Side-chain changes in a minibinder against S-adenosylmethionine decarboxylase proenzyme

The target is a bacterial S-adenosylmethionine decarboxylase proenzyme: MSIGIHVLGELYGIDRQTLSYVENIEPRIWKVVQECHLNVLTSAFHQFQPVGVTGFFLLAESHLSLHTWPEKSCLALDVFSCGSAEQAVRAFDAIVRELAPTEVDRRILDRGRLWTSRAVSSSAPYRVVGEACGRS

The starting design is a minibinder of 71 residues: GKSQVDKIEDFVEDNYDDLLELIREYRDDPIELLFRARDYLEENADPGDGFGEPENLTIFLSDVLMLWVSN

Backbone model:
Amino acid sequence: MSIGIHVLGELYGIDRQTLSYVENIEPRIWKVVQECHLNVLTSAFHQFQPVGVTGFFLLAESHLSLHTWPEKSCLALDVFSCGSAEQAVRAFDAIVRELAPTEVDRRILDRGRLWTSRAVSSSAPYRVVGEACGRS
Amino acid sequence: GKSQVDKIEDFVEDNYDDLLELIREYRDDPIELLFRARDYLEENADPGDGFGEPENLTIFLSDVLMLWVSN
Repeated sequence: MSIGIHVLGELYGIDRQTLSYVENIEPRIWKVVQECHLNVLTSAFHQFQPVGVTGFFLLAESHLSLHTWPEKSCLALDVFSCGSAEQAVRAFDAIVRELAPTEVDRRILDRGRLWTSRAVSSSAPYRVVGEACGRS
Repeated sequence: GKSQVDKIEDFVEDNYDDLLELIREYRDDPIELLFRARDYLEENADPGDGFGEPENLTIFLSDVLMLWVSN
């Protein structure tokens, strides 16, 4: 049906200094990546001025990315996996534990119908919409 | 009513060739690719769609990374 699971979330109430600077957040994300034994192919972090961070990790079968809005005490996190939904959820939840937000809005989406269509369908880019992706 | 995810996927589909061009141009610099993709979204999306909000930007940039990996 889908070829990927996307665990998305907005994490609120994280310390503003943690969200503001690459030097404060990158080591904490790396700690989680290593504890979860994720196989990192490449990673990059960017420091916005005056504050704010975007980072991503390309993993063997997935990716993890984050974007911060320190003024809102908010971090947007996504973990996408073509393979193990359990790994994606575990990684997401481990980052939540590391960053200790006061509120988490997590969603799990079936994604990749567009990519599946490219592999097996003449209608790329194409979505098969409806109940197939775990949304109502 | 369309969900924000559906709107973002429509945007990616409607602008597919442009996004592939960005990916090809910034193939070896994925951070710059994400900056350029964000600029592209800002320049080409309807301001009323709210794609600059954290979750929506995250979803869009995730799609760009997926295209980057796939191409």

All structures and outcomes described here are computed predictions about the interface, and none is a laboratory measurement.

The first variant makes the change M66→H in helix 3 of the binder, where methionine rests against target H63, F80 and W115. The substitution is predicted to be neutral for affinity, so the starting design remains the template, meaning the best design so far. Histidine keeps F80 and W115 and exchanges H63 for target L114, apparently an even trade.

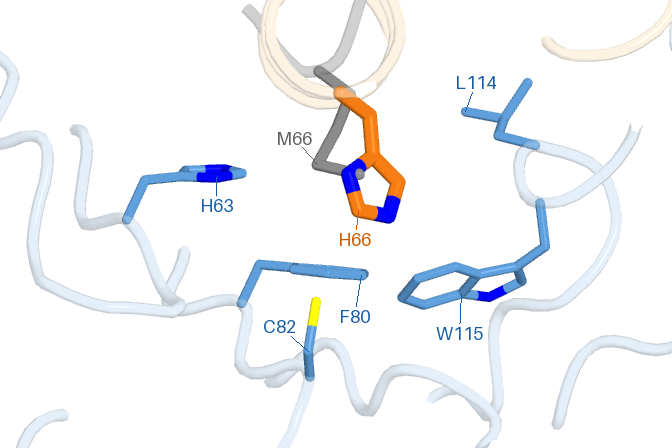
M66→H with target H63, F80, C82, L114 and W115, showing the old side chain in gray, the new one in orange and target residues in blue. The close-ups each come from a single predicted structure, whose polar contacts are dashed; a bond that most other predictions lack is treated as absent in the text.

L34→M alters a helix 2 leucine that only grazes target T54 and F56. If this change is made, binding is expected to be comparable, and the template stands. Methionine also brushes target H67, but its contacts are probably all too light to matter.

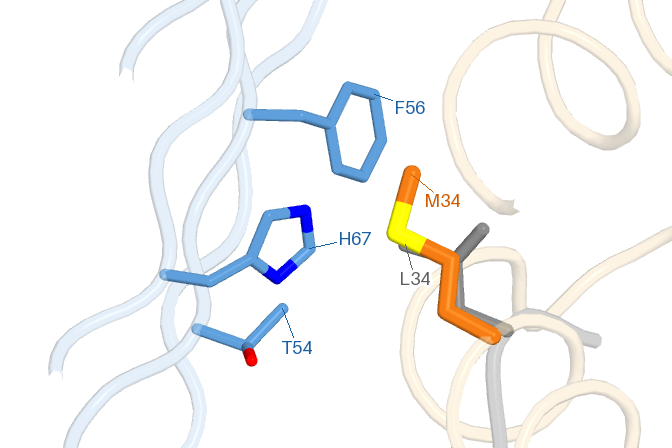
L34→M with target T54, F56 and H67.

In helix 3, L57→V shortens a side chain that lies against target W69. The change leaves predicted binding essentially where it was and is not kept. Valine has no lasting contact with the target, while binder I31 gains one with target F45. Either the W69 contact contributes little or the gain offsets its loss.

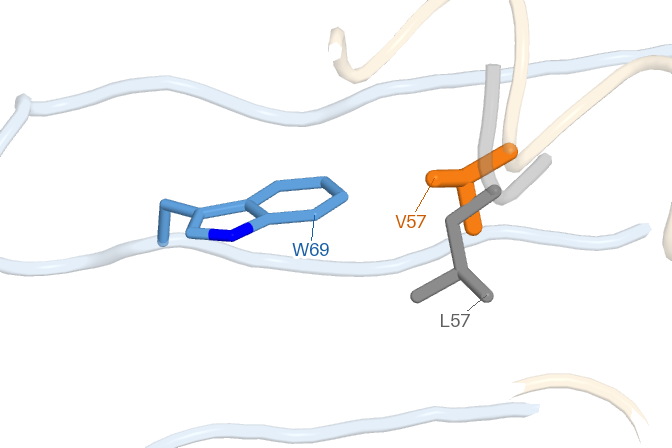
L57→V with target W69.

E55→M replaces a helix 3 glutamate that forms a salt bridge with target R107 and a backbone hydrogen bond to target E10, while lying near the negative charges of target E10 and D105. The binder carrying this change is predicted to outperform the template in binding, and takes its place. Methionine retains the hydrogen bond and packs against target L8, G9, E10 and R107. Relief of charge repulsion, together with the added packing, probably outweighs the lost salt bridge.

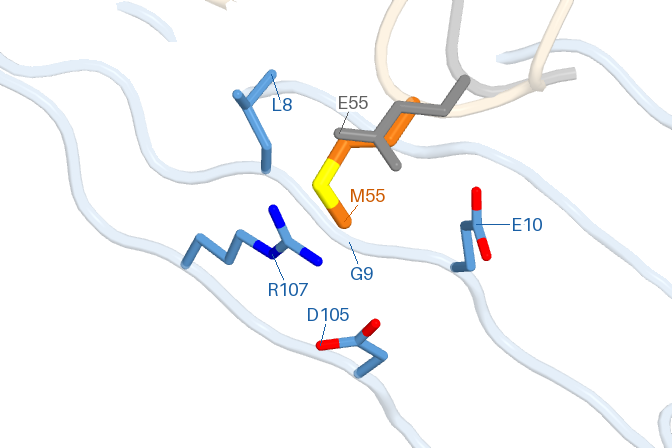
E55→M with target L8, G9, E10, D105 and R107.

Y40→W enlarges an aromatic residue of helix 2 that has no persistent contact with the target. In modelled binding, this variant performs on par with the template and is set aside. Tryptophan also fails to engage the target, as expected of a position outside the interface.

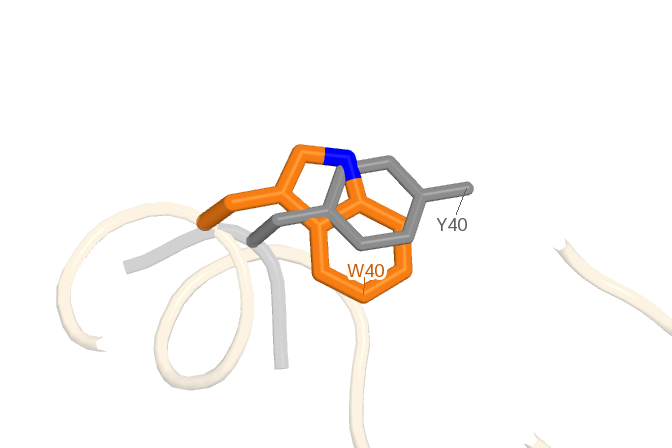
Y40→W, with no target residue near enough to draw.

M66→H is now tried on the template containing M55, in which binder M66 touches target H63, F80 and A132. Introduced here, it gives a predicted affinity that is again conserved, and methionine stays. Histidine contacts only target W115, which suggests that the exact partners of this position are not critical.

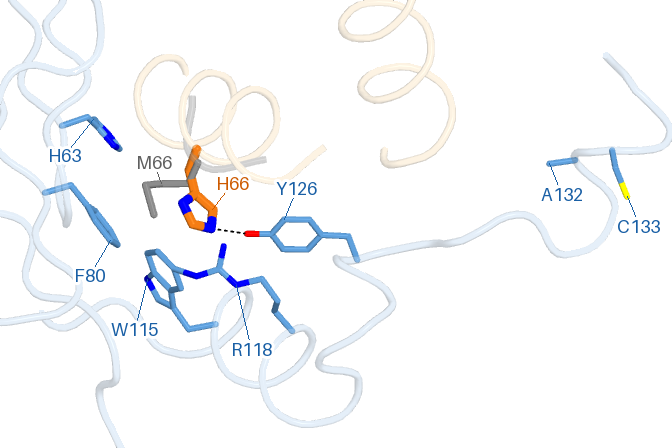
M66→H with target H63, F80, W115, R118, Y126, A132 and C133.

Near the end of helix 3, S70→A removes the hydroxyl from a serine in faint contact with target Y126. The substitution enhances predicted affinity and joins M55 in the template. Alanine has no stable target contact, although binder E13 gains a backbone hydrogen bond to target R118. The local contacts do not explain the gain; alanine's greater preference for a helix is one possibility.

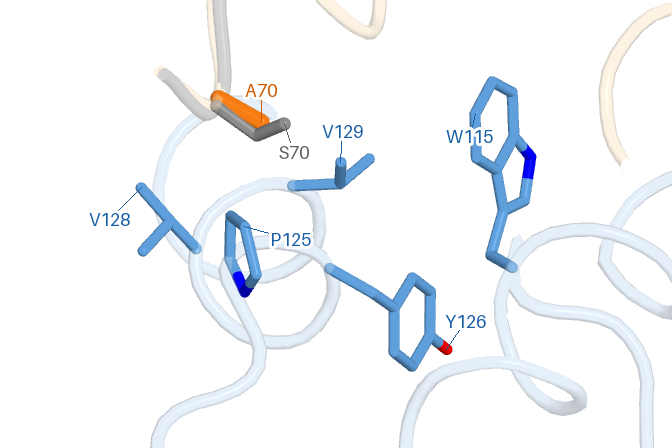
S70→A with target W115, P125, Y126, V128 and V129.

E9→M removes a helix 1 carboxylate that forms salt bridges with target R111 and R113, on a side chain that also touches target L114. With this change, binding is expected to be far poorer, so glutamate is retained. Methionine merely lies against R113, and a new contact between binder R38 and target F48 does not compensate. Unlike position 55, where the charge lay near other acids, this position appears to need its charge to pair with the arginines.

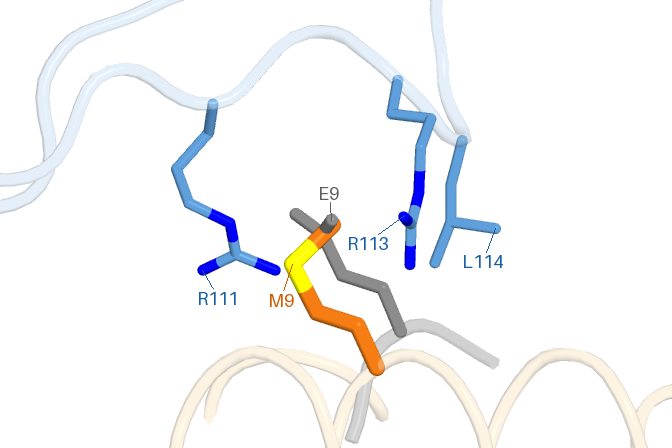
E9→M with target R111, R113 and L114.

Further along helix 1, Y16→E puts an acid in place of a tyrosine that leans on target R118. The change pushes predicted binding downward and is discarded. Glutamate does form a salt bridge with R118, and binder M55 gains contact with target L8, but binder V5 loses target L109. An aromatic face against this arginine may be worth more than an ion pair.

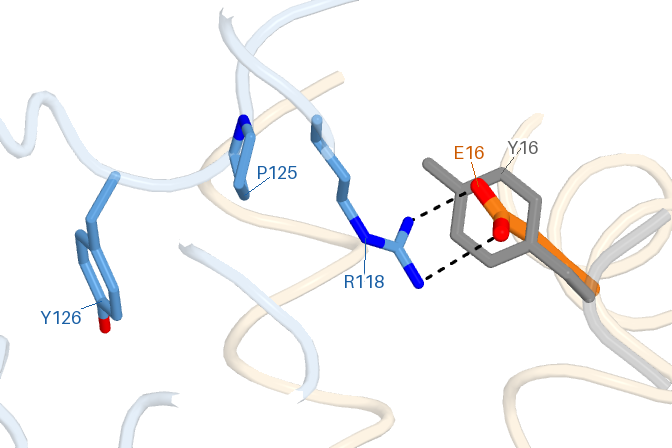
Y16→E with target R118, P125 and Y126.

D6→S replaces a helix 1 aspartate that is paired with target R113 in a salt bridge. The binder carrying serine matches the template in predicted binding and does not replace it. Position 6 now makes a backbone hydrogen bond to R113, while the one from binder E13 to target R118 disappears. This charge seems dispensable, perhaps because binder E9 also pairs with R113.

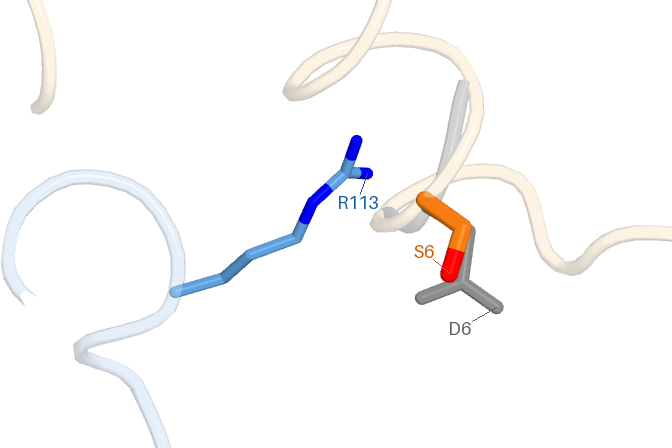
D6→S with target R113.

In the middle of helix 3, L61→T places a small polar residue where leucine lightly touches target H67. Against the target, this variant is predicted to perform worse than the template, and leucine stays. Threonine packs against H67 and hydrogen bonds to it, but among several shifts elsewhere, binder T58 loses its own H67 contact. The hydrogen bond probably does not repay the loss of nonpolar bulk, and threonine is also less suited to a helix.

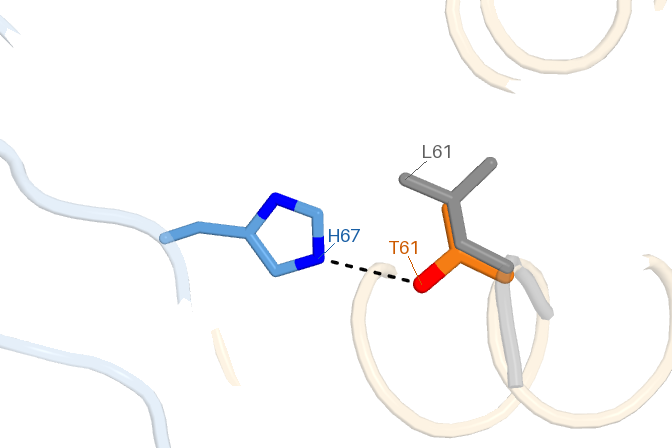
L61→T with target H67.

D63→W exchanges a helix 3 aspartate, which forms a salt bridge with target R111 and touches target W115, for a large aromatic residue. Once in the binder, it gives a computed affinity that is severely compromised, and it is rejected. The binder cannot be placed reliably on the target, so no new contacts can be described. Lost charge, added bulk or both may be responsible.

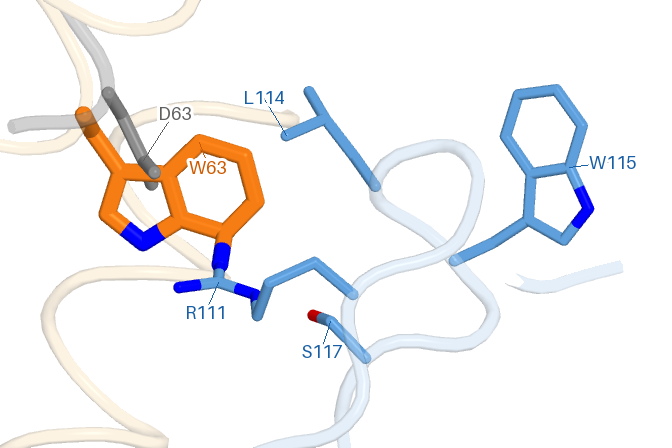
D63→W with target R111, L114, W115 and S117.

One helical turn later, L67→Q substitutes an amide for a leucine that sits against target W115. The substitution reduces predicted affinity and is not adopted. Glutamine only skims W115, suggesting that the indole ring is better covered by a nonpolar partner.

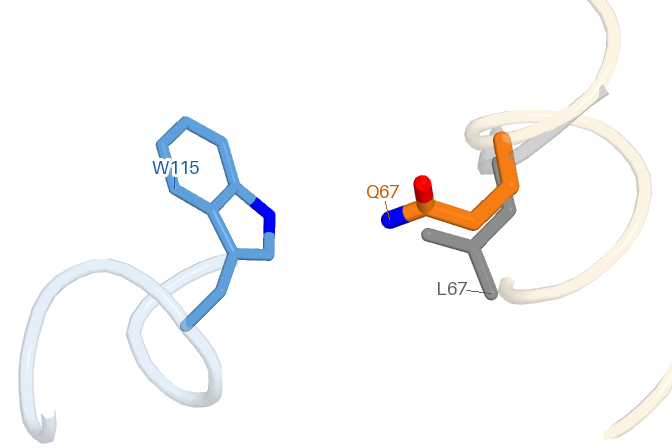
L67→Q with target W115.

D63→I returns to the aspartate beside target R111 and W115, this time with a branched aliphatic residue. If it is made, binding is predicted to be much poorer, and the template is unchanged. Again no dependable bound arrangement emerges. Since two hydrophobic residues of different size both fare badly, loss of the R111 salt bridge is the simplest shared explanation, although crowding cannot be excluded.

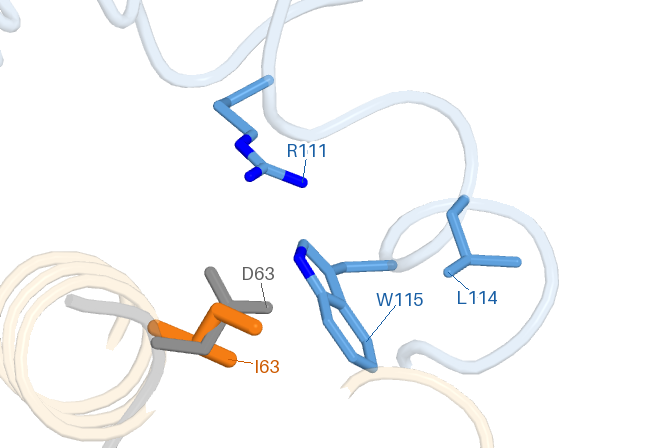
D63→I with target R111, L114 and W115.

Early in helix 1, V5→W enlarges a valine that nestles against target L109 and R111. The change drives modelled binding down and is dropped. Tryptophan keeps only L109, and further along the helix binder V12 loses target L114, while binder E13 and Y16 lose target R118. The large ring may displace helix 1 from its seat.

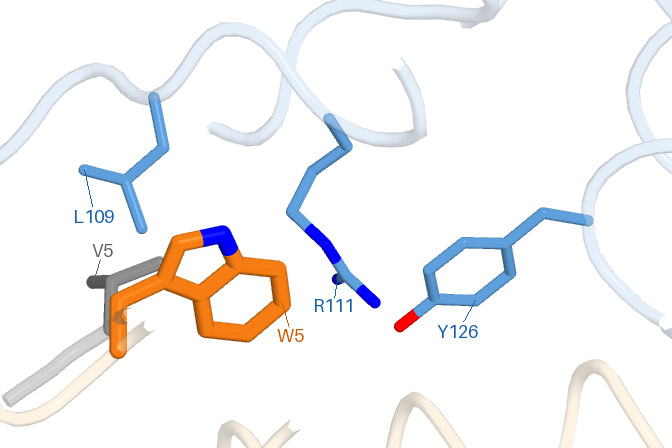
V5→W with target L109, R111 and Y126.

F35→L trims a helix 2 phenylalanine that packs against target H46 and F48. The binder carrying leucine is predicted to outperform the template in binding by a wide margin, and becomes the new template. Leucine keeps both partners, binder I31 gains target F45, and binder E13 loses its backbone hydrogen bond to target R118. A smaller side chain may let helix 2 settle better on this strand, although the contacts alone hardly account for so large a gain.

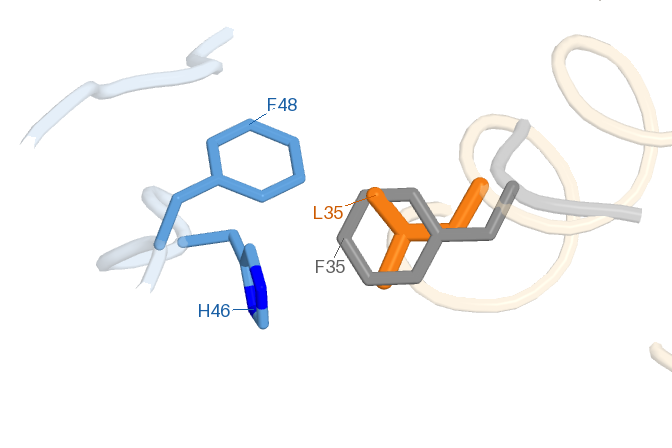
F35→L with target H46 and F48.

Y16→F removes only the hydroxyl from the helix 1 tyrosine lying against target R118. In predicted binding, this variant is level with the template, which keeps its tyrosine. Phenylalanine preserves the R118 contact. Taken with the glutamate variant, this implies that the ring is the useful part of the residue.

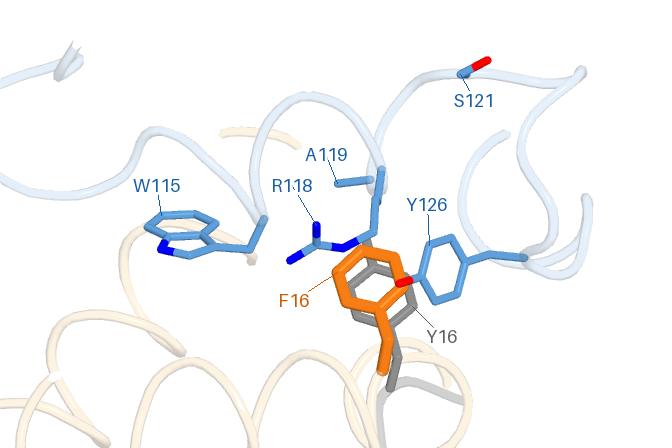
Y16→F with target W115, R118, A119, S121 and Y126.

L61→Q brings a long polar side chain to the helix 3 position where leucine now packs against target H67. Introduced into the binder, it gives a sharply reduced predicted affinity and is not carried forward. Like threonine, glutamine hydrogen bonds to H67. Both results suggest that taking a polar group out of water at this site costs more than the bond returns.

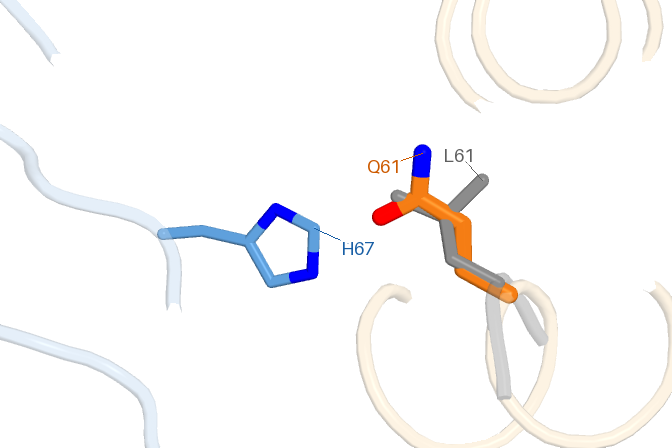
L61→Q with target H67.

T58→S removes a methyl group from a helix 3 threonine in contact with target H67 and D78. The substitution is computed to be neutral for affinity, and threonine remains. Serine keeps D78 but loses H67, while binder I31 gains target T54, so the methyl group appears to be nonessential.

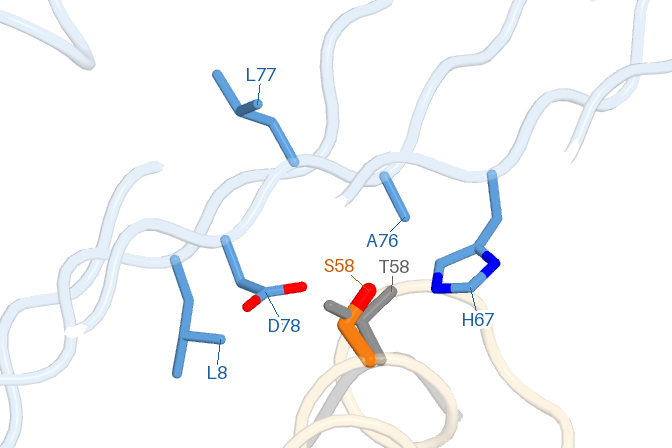
T58→S with target L8, H67, A76, L77 and D78.

The best design overall carries F35→L/E55→M/S70→A and is predicted, with a confidently modelled interface, to bind far better than the starting design: GKSQVDKIEDFVEDNYDDLLELIREYRDDPIELLLRARDYLEENADPGDGFGEPMNLTIFLSDVLMLWVAN

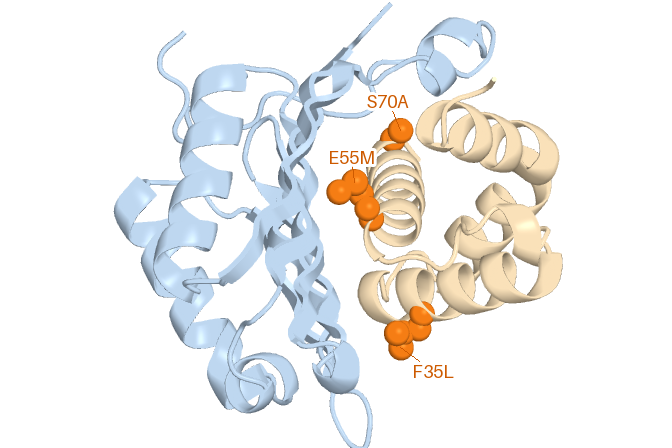
The final complex, with the target in pale blue, the binder in pale orange and the side chains that differ from the start as orange spheres.

The predictions favor a binder that lays largely nonpolar side chains from helices 2 and 3 across the target's strands. They prefer leucine to phenylalanine at binder position 35, against target H46 and F48, and methionine to glutamate at 55, beside the acidic target residues E10 and D105. Leucine is favored at 61 against target H67, and at 67 against W115 in a target helix. Binder I31, P54 and L65 add packing, and S62 hydrogen bonds to target H6 and H63, though these positions are untested.

Toward the target's arginines, the predictions favor acids at binder positions 9 and 63, both pairing with R111 and the former also with R113, along with an aromatic ring at 16 against R118 and a compact residue at 5. Alanine is preferred to serine at 70, while positions 6, 34, 40, 57, 58 and 66 tolerate the changes tried. The changes to avoid are hydrophobic replacements at 9 and 63, great bulk at 5, and polar replacements for the packing residues at 16, 61 and 67, even where these offer a new hydrogen bond or salt bridge.